Improving a nanobody against ribosomal protein bS6

The target is bS6, a protein of the bacterial small ribosomal subunit: MTKYELTLLLPEEAEVKNIKELITILKGKIEKEDTWGKRNLAYPIKKAASAFYFHWLIDIDHGNVNELKKKLNFNEKLIRYLLLKI

The starting binder is a nanobody: QVQLVESGGGLVQAGGSLRLSCAASERISSLYTVGWFRQAPGKEREFVAAIIPLLGVTDYADSVKGRFTISRDNNKNTISLQMNSLKPEDTAVYYCAARNSPRPSTSPEDYAHWGQGTQVTVSS

The predicted pose of the binder on its target:
Amino acid sequence: MTKYELTLLLPEEAEVKNIKELITILKGKIEKEDTWGKRNLAYPIKKAASAFYFHWLIDIDHGNVNELKKKLNFNEKLIRYLLLKI
Amino acid sequence: QVQLVESGGGLVQAGGSLRLSCAASERISSLYTVGWFRQAPGKEREFVAAIIPLLGVTDYADSVKGRFTISRDNNKNTISLQMNSLKPEDTAVYYCAARNSPRPSTSPEDYAHWGQGTQVTVSS
Repeated sequence: MTKYELTLLLPEEAEVKNIKELITILKGKIEKEDTWGKRNLAYPIKKAASAFYFHWLIDIDHGNVNELKKKLNFNEKLIRYLLLKI
Repeated sequence: QVQLVESGGGLVQAGGSLRLSCAASERISSLYTVGWFRQAPGKEREFVAAIIPLLGVTDYADSVKGRFTISRDNNKNTISLQMNSLKPEDTAVYYCAARNSPRPSTSPEDYAHWGQGTQVTVSS
């Protein structure tokens, strides 16, 4: 298990559920959840001028992190994400 | 060690504009949160605006919302603060600060790296 900071920008709060399920399927767990609510973007991204911001501390095995990135990259609802190893 | 240098301060009449810039010794893309704070004489340092450069997320203090714009200039490796419709109460030393997390904060103690500041004076 390796620790990461996962930051998510989503168009709706409800979309976070699918990403939580993905982490569970990949045998990861969310140690800490933080939300900042709806925040403005410096410029439109995927036609959105704002997004719901989530910041999580997660544990996931290093062998599963590339699959997590693949699934996040293919998620059409996800405006942007940032995954930083701690 | 991240080094931050502010520029663009000066004297301006009320209603005027200034553009502040924050230059970093490292690439802006490796700074996870960059904020602007200000300190008027006899006052505590207060939050003005922040950006998460890799995500494009911004936040503003209520007192500057709609008048100030924080932005990233990739060509110059800087974070800028465009300040429009300036008021005498905007007079302060403006500081650029960076935080080693993409989680923003309005608390100065959460920022690890600080510039030396640039004076902004708005005359009536």

Every structure and binding effect described here comes from computation, and none has been measured. Residues are numbered sequentially along each chain, without an antibody numbering scheme.

The site lies mostly on the target's strands. It offers nonpolar and aromatic surface at Leu9, Trp36, Tyr53, Leu82 and Leu84, charges at Glu5, Asp34, Arg39 and Arg80, and accessible backbone at Asn40 and the loop residue Ala42. The binder meets it mainly through CDR2 and CDR3. Each step applies substitutions to the best design so far, called the incumbent, and is judged against it.

Scoring Y32F/L54W/L55Y suggests much poorer binding to the target. In the starting binder, Tyr32 of CDR1 rests on target Leu84. In CDR2, Leu54 lies against target Leu82, and Leu55 against target Thr7, Tyr81 and Leu82. The variant cannot be placed reliably, so its contacts are unknown. Two adjacent aromatic rings may be too bulky for a surface that accommodates leucines.

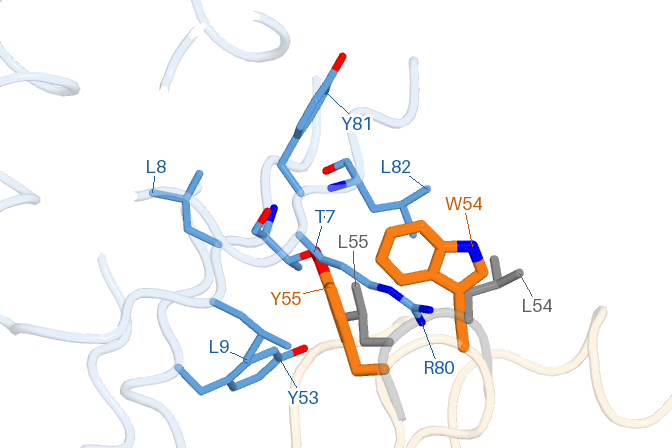
Binder substitutions L55Y and L54W near target Thr7, Tyr81 and Leu82, with old side chains in gray, new ones in orange and target residues in blue. Only one of the repeated predictions is pictured each time, with dashes for its possible hydrogen bonds; the text counts only contacts that most of the models share.

Were the binder to take on L55G/S101D, the predicted result would be a large loss of binding. No dependable model of the complex emerges. Glycine removes the side chain that covers target Thr7, Tyr81 and Leu82, while aspartate puts a negative charge where binder Ser101 grazes target Glu5. Lost packing and repulsion are both plausible costs.

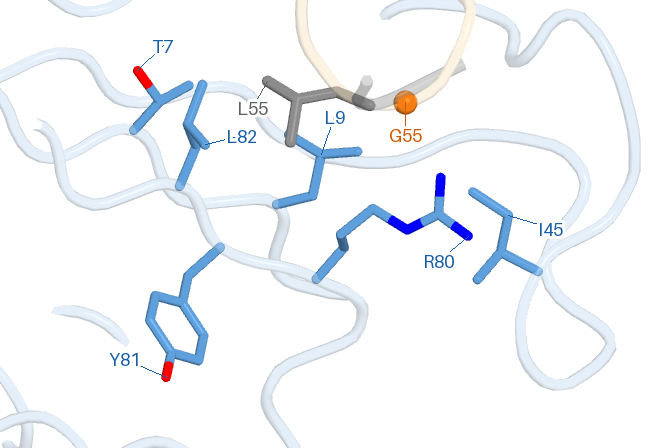
Binder substitution L55G beside target Thr7, Tyr81 and Leu82.

Under Y32W/L55Y/T58S, the computed affinity of this binder moves sharply downward. Larger rings replace the binder side chains touching target Leu84 and Leu82. Serine keeps the hydroxyl of binder Thr58 but lacks its methyl group, which may help it sit against target Ala42. With the variant's placement uncertain, these effects cannot be separated.

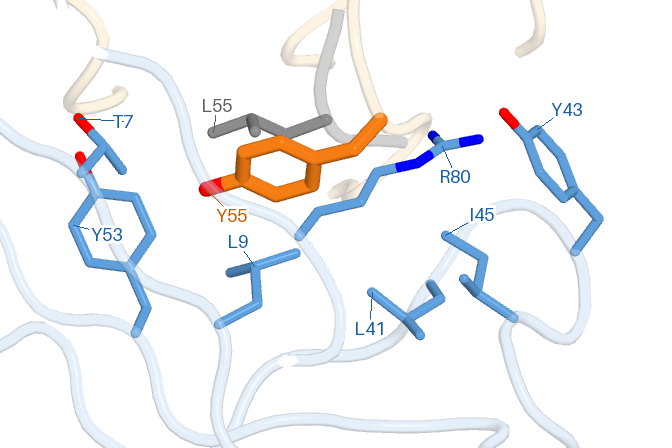
Binder substitution L55Y, laid onto the earlier design's pose, near target Thr7, Leu9 and Arg80.

Scoring G56L/V57T points to far weaker predicted binding. Binder Gly56 makes a backbone hydrogen bond with target Ala42, and binder Val57 nestles among target Leu9, Trp36, Arg39 and Tyr53. The variant finds no convincing position. Threonine brings a hydroxyl into largely nonpolar packing, and leucine may restrict a backbone that benefits from glycine's freedom.

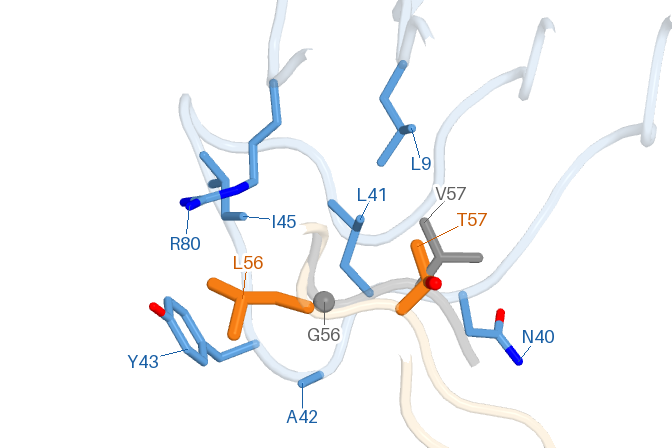
Binder substitutions V57T and G56L near target Leu9, Asn40 and Ala42.

Were the binder to adopt L55W/R103L, a severe loss of binding would be expected. Binder Arg103, in CDR3, forms a salt bridge with target Asp34 and leans on target His55. Leucine cannot supply that charge, and tryptophan may overfill the space of binder Leu55. Both are inferences, since the new complex is too uncertain to read.

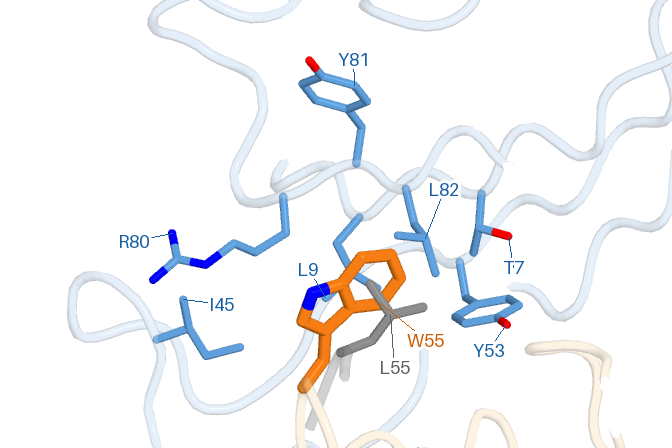
Binder substitution L55W among target Thr7, Arg80, Tyr81 and Leu82.

Under Y32P/L54R, the modelled affinity moves upward. Binder Pro32 gives up the tyrosine's contact with target Leu84, while binder Arg54 still lies against target Leu82, as arginine's long hydrocarbon stem allows. Elsewhere, binder Ile52 eases off target Tyr53. Binder Arg103 trades target His55 for Trp36 and Tyr53 and leaves the like charge of target Lys32. That relief may contribute, though neither substitution can be credited alone. This design becomes the incumbent.

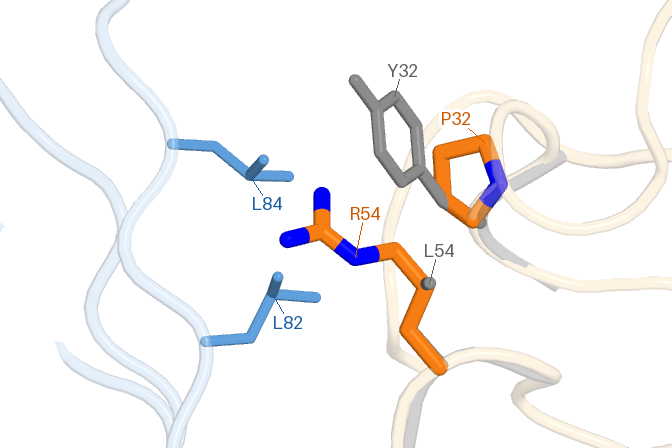
Binder substitutions L54R and Y32P with target Leu82 and Leu84.

Scoring I51D/R103N suggests much poorer binding than the new incumbent's. Asparagine is short and neutral, so it cannot reproduce the salt bridge to target Asp34. Binder Ile51 only brushes target Ala42, and a charge there may instead disturb the nanobody's own fold. No trustworthy arrangement is available to check either idea.

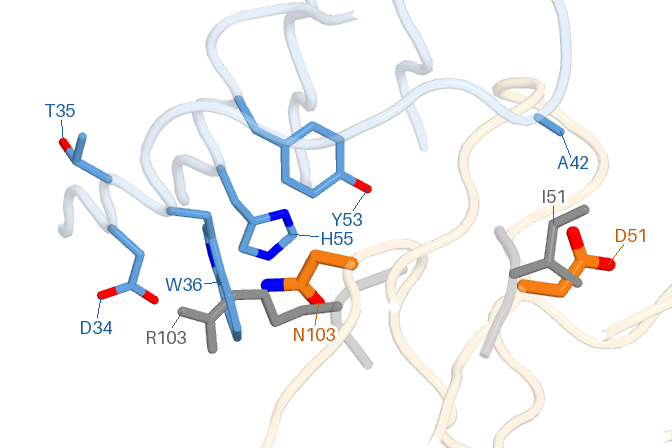
Binder substitutions R103N and I51D with target Asp34, Trp36, Ala42 and Tyr53.

Were the binder to take on V57L/P104A, the computed result would be a steep loss of binding. Binder Leu57 keeps valine's contacts with target Leu9 and Arg39 and also reaches target Tyr53. Binder Ala104 touches target Trp36 as proline does, although binder Asp59 loses contact with that ring. These modest changes do not explain so large a drop.

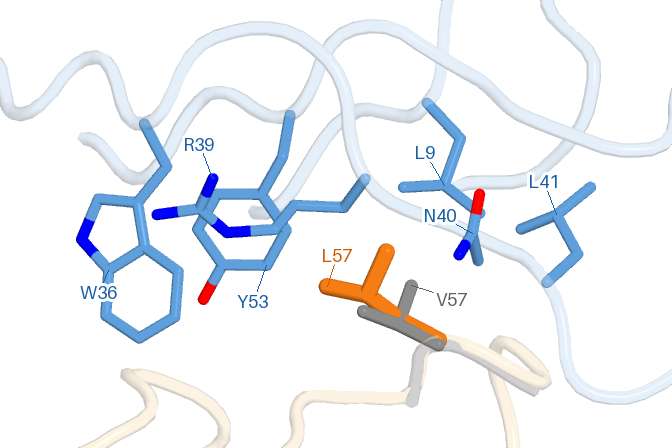
Binder substitution V57L among target Leu9, Arg39 and Tyr53.

Under R54S/L55W/D59E, the predicted affinity falls a long way. In the incumbent, Arg54 and Leu55 both cover target Leu82, and binder Asp59 pairs with target Arg39. Serine offers less surface, tryptophan needs more room, and glutamate holds its charge farther out. Any of these could matter, as the variant has no well-defined docking position.

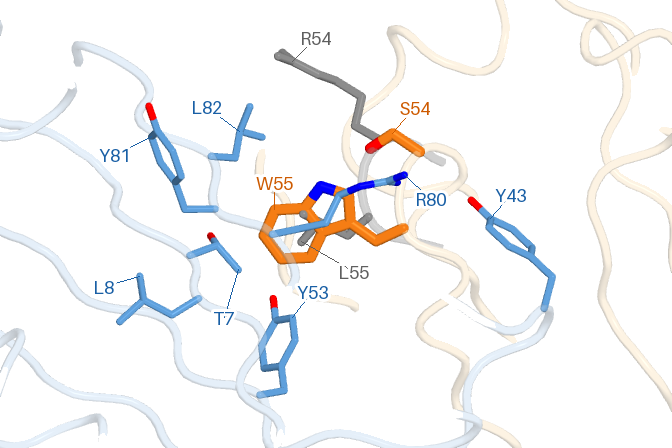
Binder substitutions L55W and R54S near target Thr7, Arg80 and Leu82.

Scoring L55F/G56N/P104I forecasts far poorer binding. The substitutions alter binder Leu55 against target Thr7 and Arg80 through Leu82, binder Gly56 beside target Ala42, and binder Pro104 on target Trp36. The new contacts cannot be established. Crowding in CDR2 is one possibility, but a joint result does not condemn each substitution.

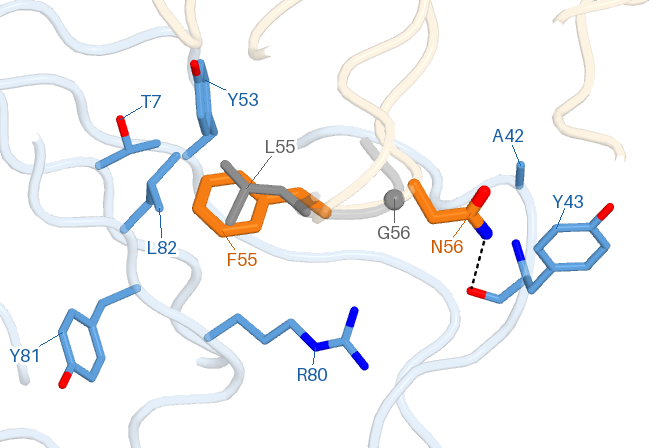
Binder substitutions L55F and G56N near target Thr7, Ala42 and Leu82.

Were the binder to carry R54G/T58L/R103H, the modelled result would be a heavy loss of binding. Binder Gly54 no longer covers target Leu82. Binder Leu58 retains the backbone pairing with target Asn40 but loses threonine's side-chain hydrogen bond to it. Binder His103 rests on target His55, giving up Trp36, Tyr53 and the salt bridge with Asp34. New packing at target Leu9, Leu41 and Tyr53 apparently cannot repay these losses.

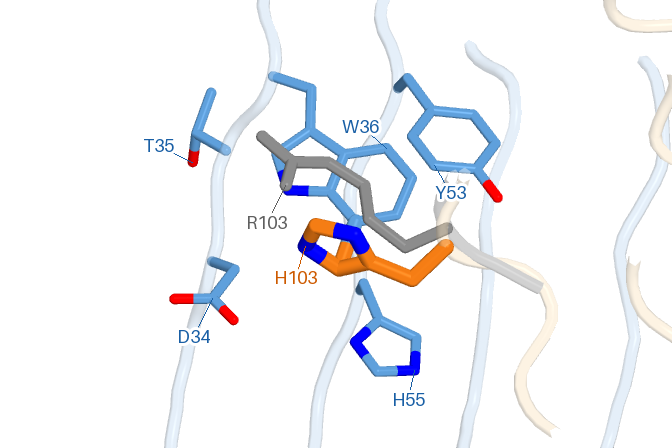
Binder substitution R103H with target Asp34, Trp36, Tyr53 and His55.

Under D59N/S101D, the expected affinity moves far downward. Asparagine preserves the shape of binder Asp59 but removes the charge that pairs with target Arg39, and binder Asp101 again puts an acid near target Glu5. Poorer charge matching is a reasonable reading, though no reliable structure supports it.

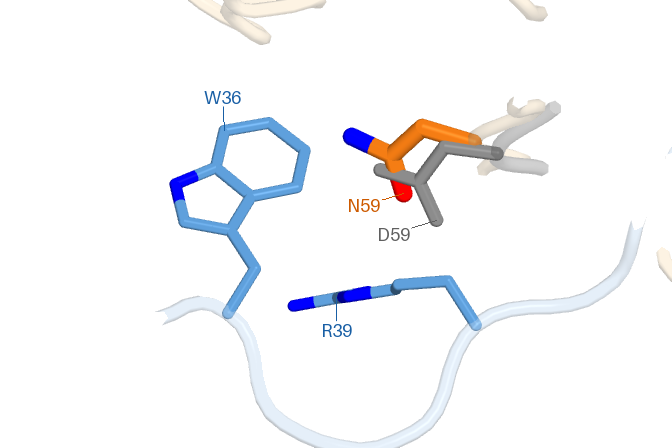
Binder substitution D59N beside target Trp36 and Arg39.

Scoring I52V/N100S/P104I suggests better binding to the target. Where binder Pro104 rests on target Trp36, Ile104 also lies against target Tyr53 and hydrogen-bonds to it through its own backbone. A branched aliphatic side chain suits these rings, and replacing proline frees a backbone NH. Binder Val52 skims target Tyr53 as isoleucine does, and binder Ser100 just reaches target Glu5. Nearby, binder Val57, Asp59 and Arg103 gain packing on target Tyr53, Arg39 and Asp34 respectively, while Asp59 leaves target Trp36 and Arg103 leaves target Tyr53.

P104I makes the most visible difference, but it is not isolated, and it also belongs to the unfavorable L55F/G56N/P104I. All three substitutions join Y32P/L54R in the incumbent.

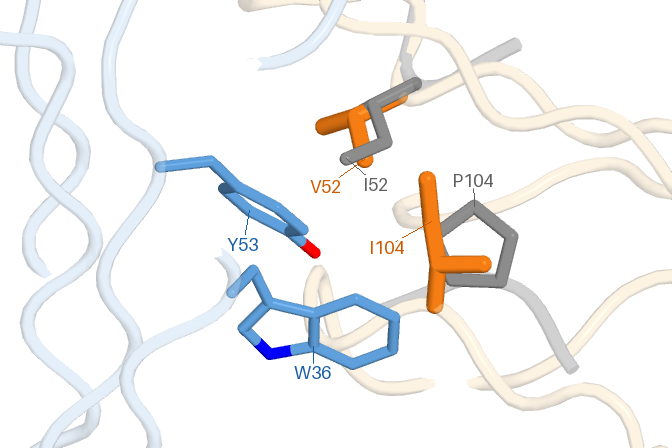
Binder substitutions P104I and I52V with target Trp36 and Tyr53.

Were this incumbent to take on L55Y/P102L, the predicted result would be a large loss of binding. Binder Pro102 fits against target Thr7, Leu82 and Leu84, with its backbone hydrogen-bonded to target Tyr53. Binder Leu55 shares part of that patch, so enlarging both may crowd it. The variant's orientation remains unresolved.

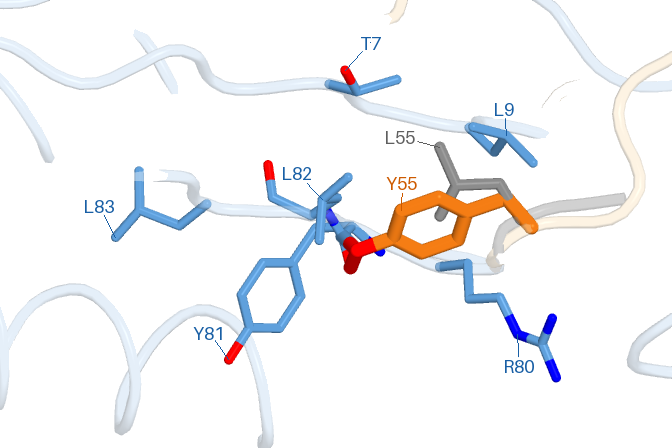
Binder substitution L55Y near target Thr7, Arg80, Tyr81 and Leu82.

Under R54G/D59Y/R103F, the computed affinity drops steeply. The binder loses the charges that pair with target Arg39 and Asp34, along with the side chain on target Leu82. No credible complex is obtained, but aromatic rings seem poor replacements for those salt bridges, even with target Trp36 nearby.

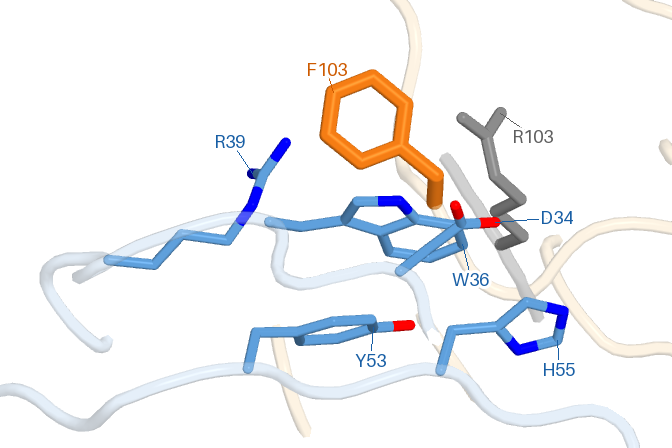
Binder substitution R103F with target Asp34, Trp36 and His55.

Scoring P53Y/S105L indicates much weaker predicted binding. Binder Pro53 only grazes target Tyr43, and binder Ser105 and both replacements make no lasting contact. Elsewhere, binder Ser101 loses a hydrogen bond to target Glu5, and packing loosens at target Asp34 and Arg39. Binder Arg72 gains a hydrogen bond to target Tyr43 but approaches the like charge of target Arg80. The effect may be indirect, through loop shape.

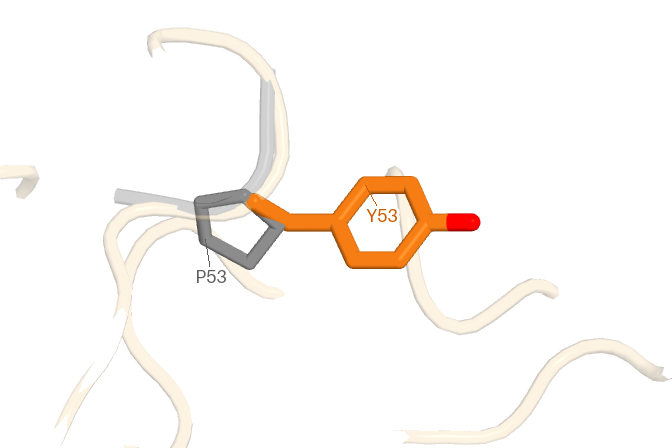
Binder substitution P53Y, with no target residue close enough to be drawn.

Were the binder to adopt G56L/S100T, a major loss of binding would be expected. Binder Leu56 keeps the backbone bond to target Ala42 and adds packing on target Ala42, Tyr43 and Ile45, while binder Thr100 stays marginal to target Glu5. However, binder Asp59 and Ile104 lose packing on target Arg39 and Tyr53 respectively. The added contacts may come at the price of backbone strain and a poorer fit nearby.

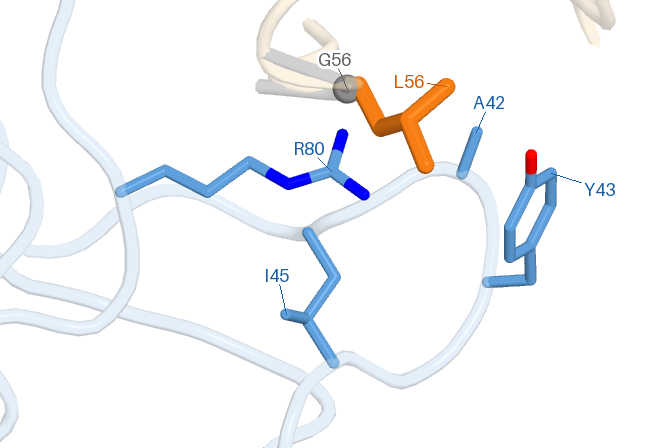
Binder substitution G56L beside target Ala42, Tyr43 and Ile45.

Under T58A/D59P, the modelled affinity moves strongly downward. Binder Ala58 keeps the backbone pairing with target Asn40 and the contact with Ala42, but has no hydroxyl for threonine's additional hydrogen bond. Binder Pro59 hardly reaches target Arg39, ending the salt bridge, and binder Ile104 disengages from target Tyr53. The lost polar interactions probably account for much of the decline.

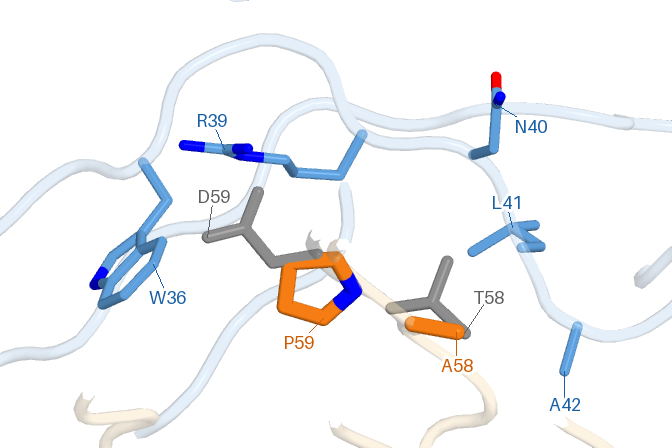
Binder substitutions T58A and D59P with target Arg39, Asn40 and Ala42.

Scoring V57F/P102H/I104R suggests far poorer binding. Binder Phe57 exchanges target Leu9 for Trp36. Binder His102 gains a backbone hydrogen bond to target Glu5 but loses target Thr7 and Tyr53. Binder Arg104 stays on target Trp36, leaves Tyr53 and brings positive charge close to target Arg39. Binder Thr58 also loses its hydrogen bonds to target Asn40, so bulk and repulsion may be displacing CDR2.

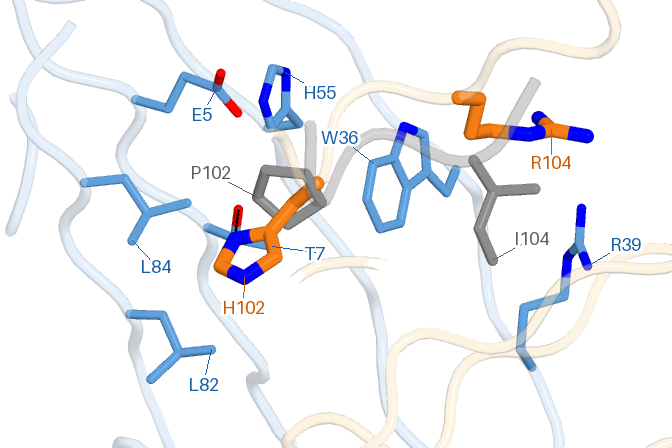
Binder substitutions P102H and I104R with target Glu5, Trp36, Arg39 and Leu82.

The best design overall carries Y32P/I52V/L54R/N100S/P104I. Its interface is modelled with confidence, and it is predicted to bind far better than the start. Its sequence is: QVQLVESGGGLVQAGGSLRLSCAASERISSLPTVGWFRQAPGKEREFVAAIVPRLGVTDYADSVKGRFTISRDNNKNTISLQMNSLKPEDTAVYYCAARSSPRISTSPEDYAHWGQGTQVTVSS

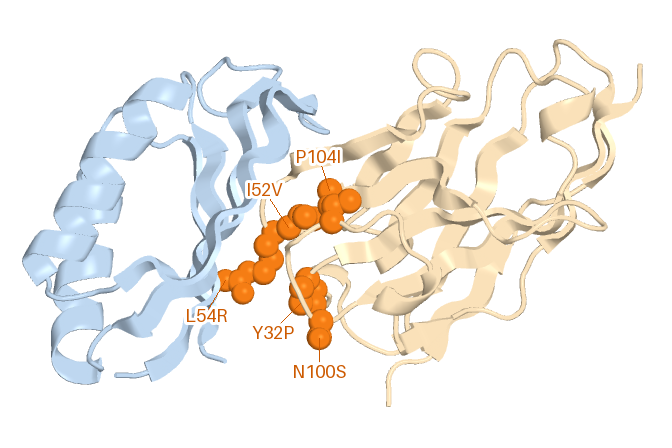
The whole final complex, with the target in pale blue, the binder in pale orange and side chains that differ from the start as orange spheres.

Because substitutions always come in groups here, preferences at single positions are inferences. In CDR2, the predictions favor a long side chain such as Arg54 over target Leu82, leucine at 55 against target Thr7 and Arg80 through Leu82, and a compact Val57 against target Leu9, Arg39 and Tyr53. Binder Gly56 and Thr58 pair with the target backbone at Ala42 and Asn40, with threonine's hydroxyl reinforcing the link, and binder Asp59 answers target Arg39.

In CDR3, they favor a small neutral Ser101 beside target Glu5, Pro102 on target Thr7, Leu82 and Leu84, Arg103 opposite target Asp34, and an aliphatic Ile104 on target Trp36 and Tyr53. They disfavor designs that put an aromatic residue or glycine at binder position 55, enlarge positions 56, 57 or 102, remove the hydroxyl at 58, break either salt bridge, or bring like charges near target Glu5 or Arg39. Across this site, the predictions reward moderate nonpolar side chains with the backbone pairing and both salt bridges intact.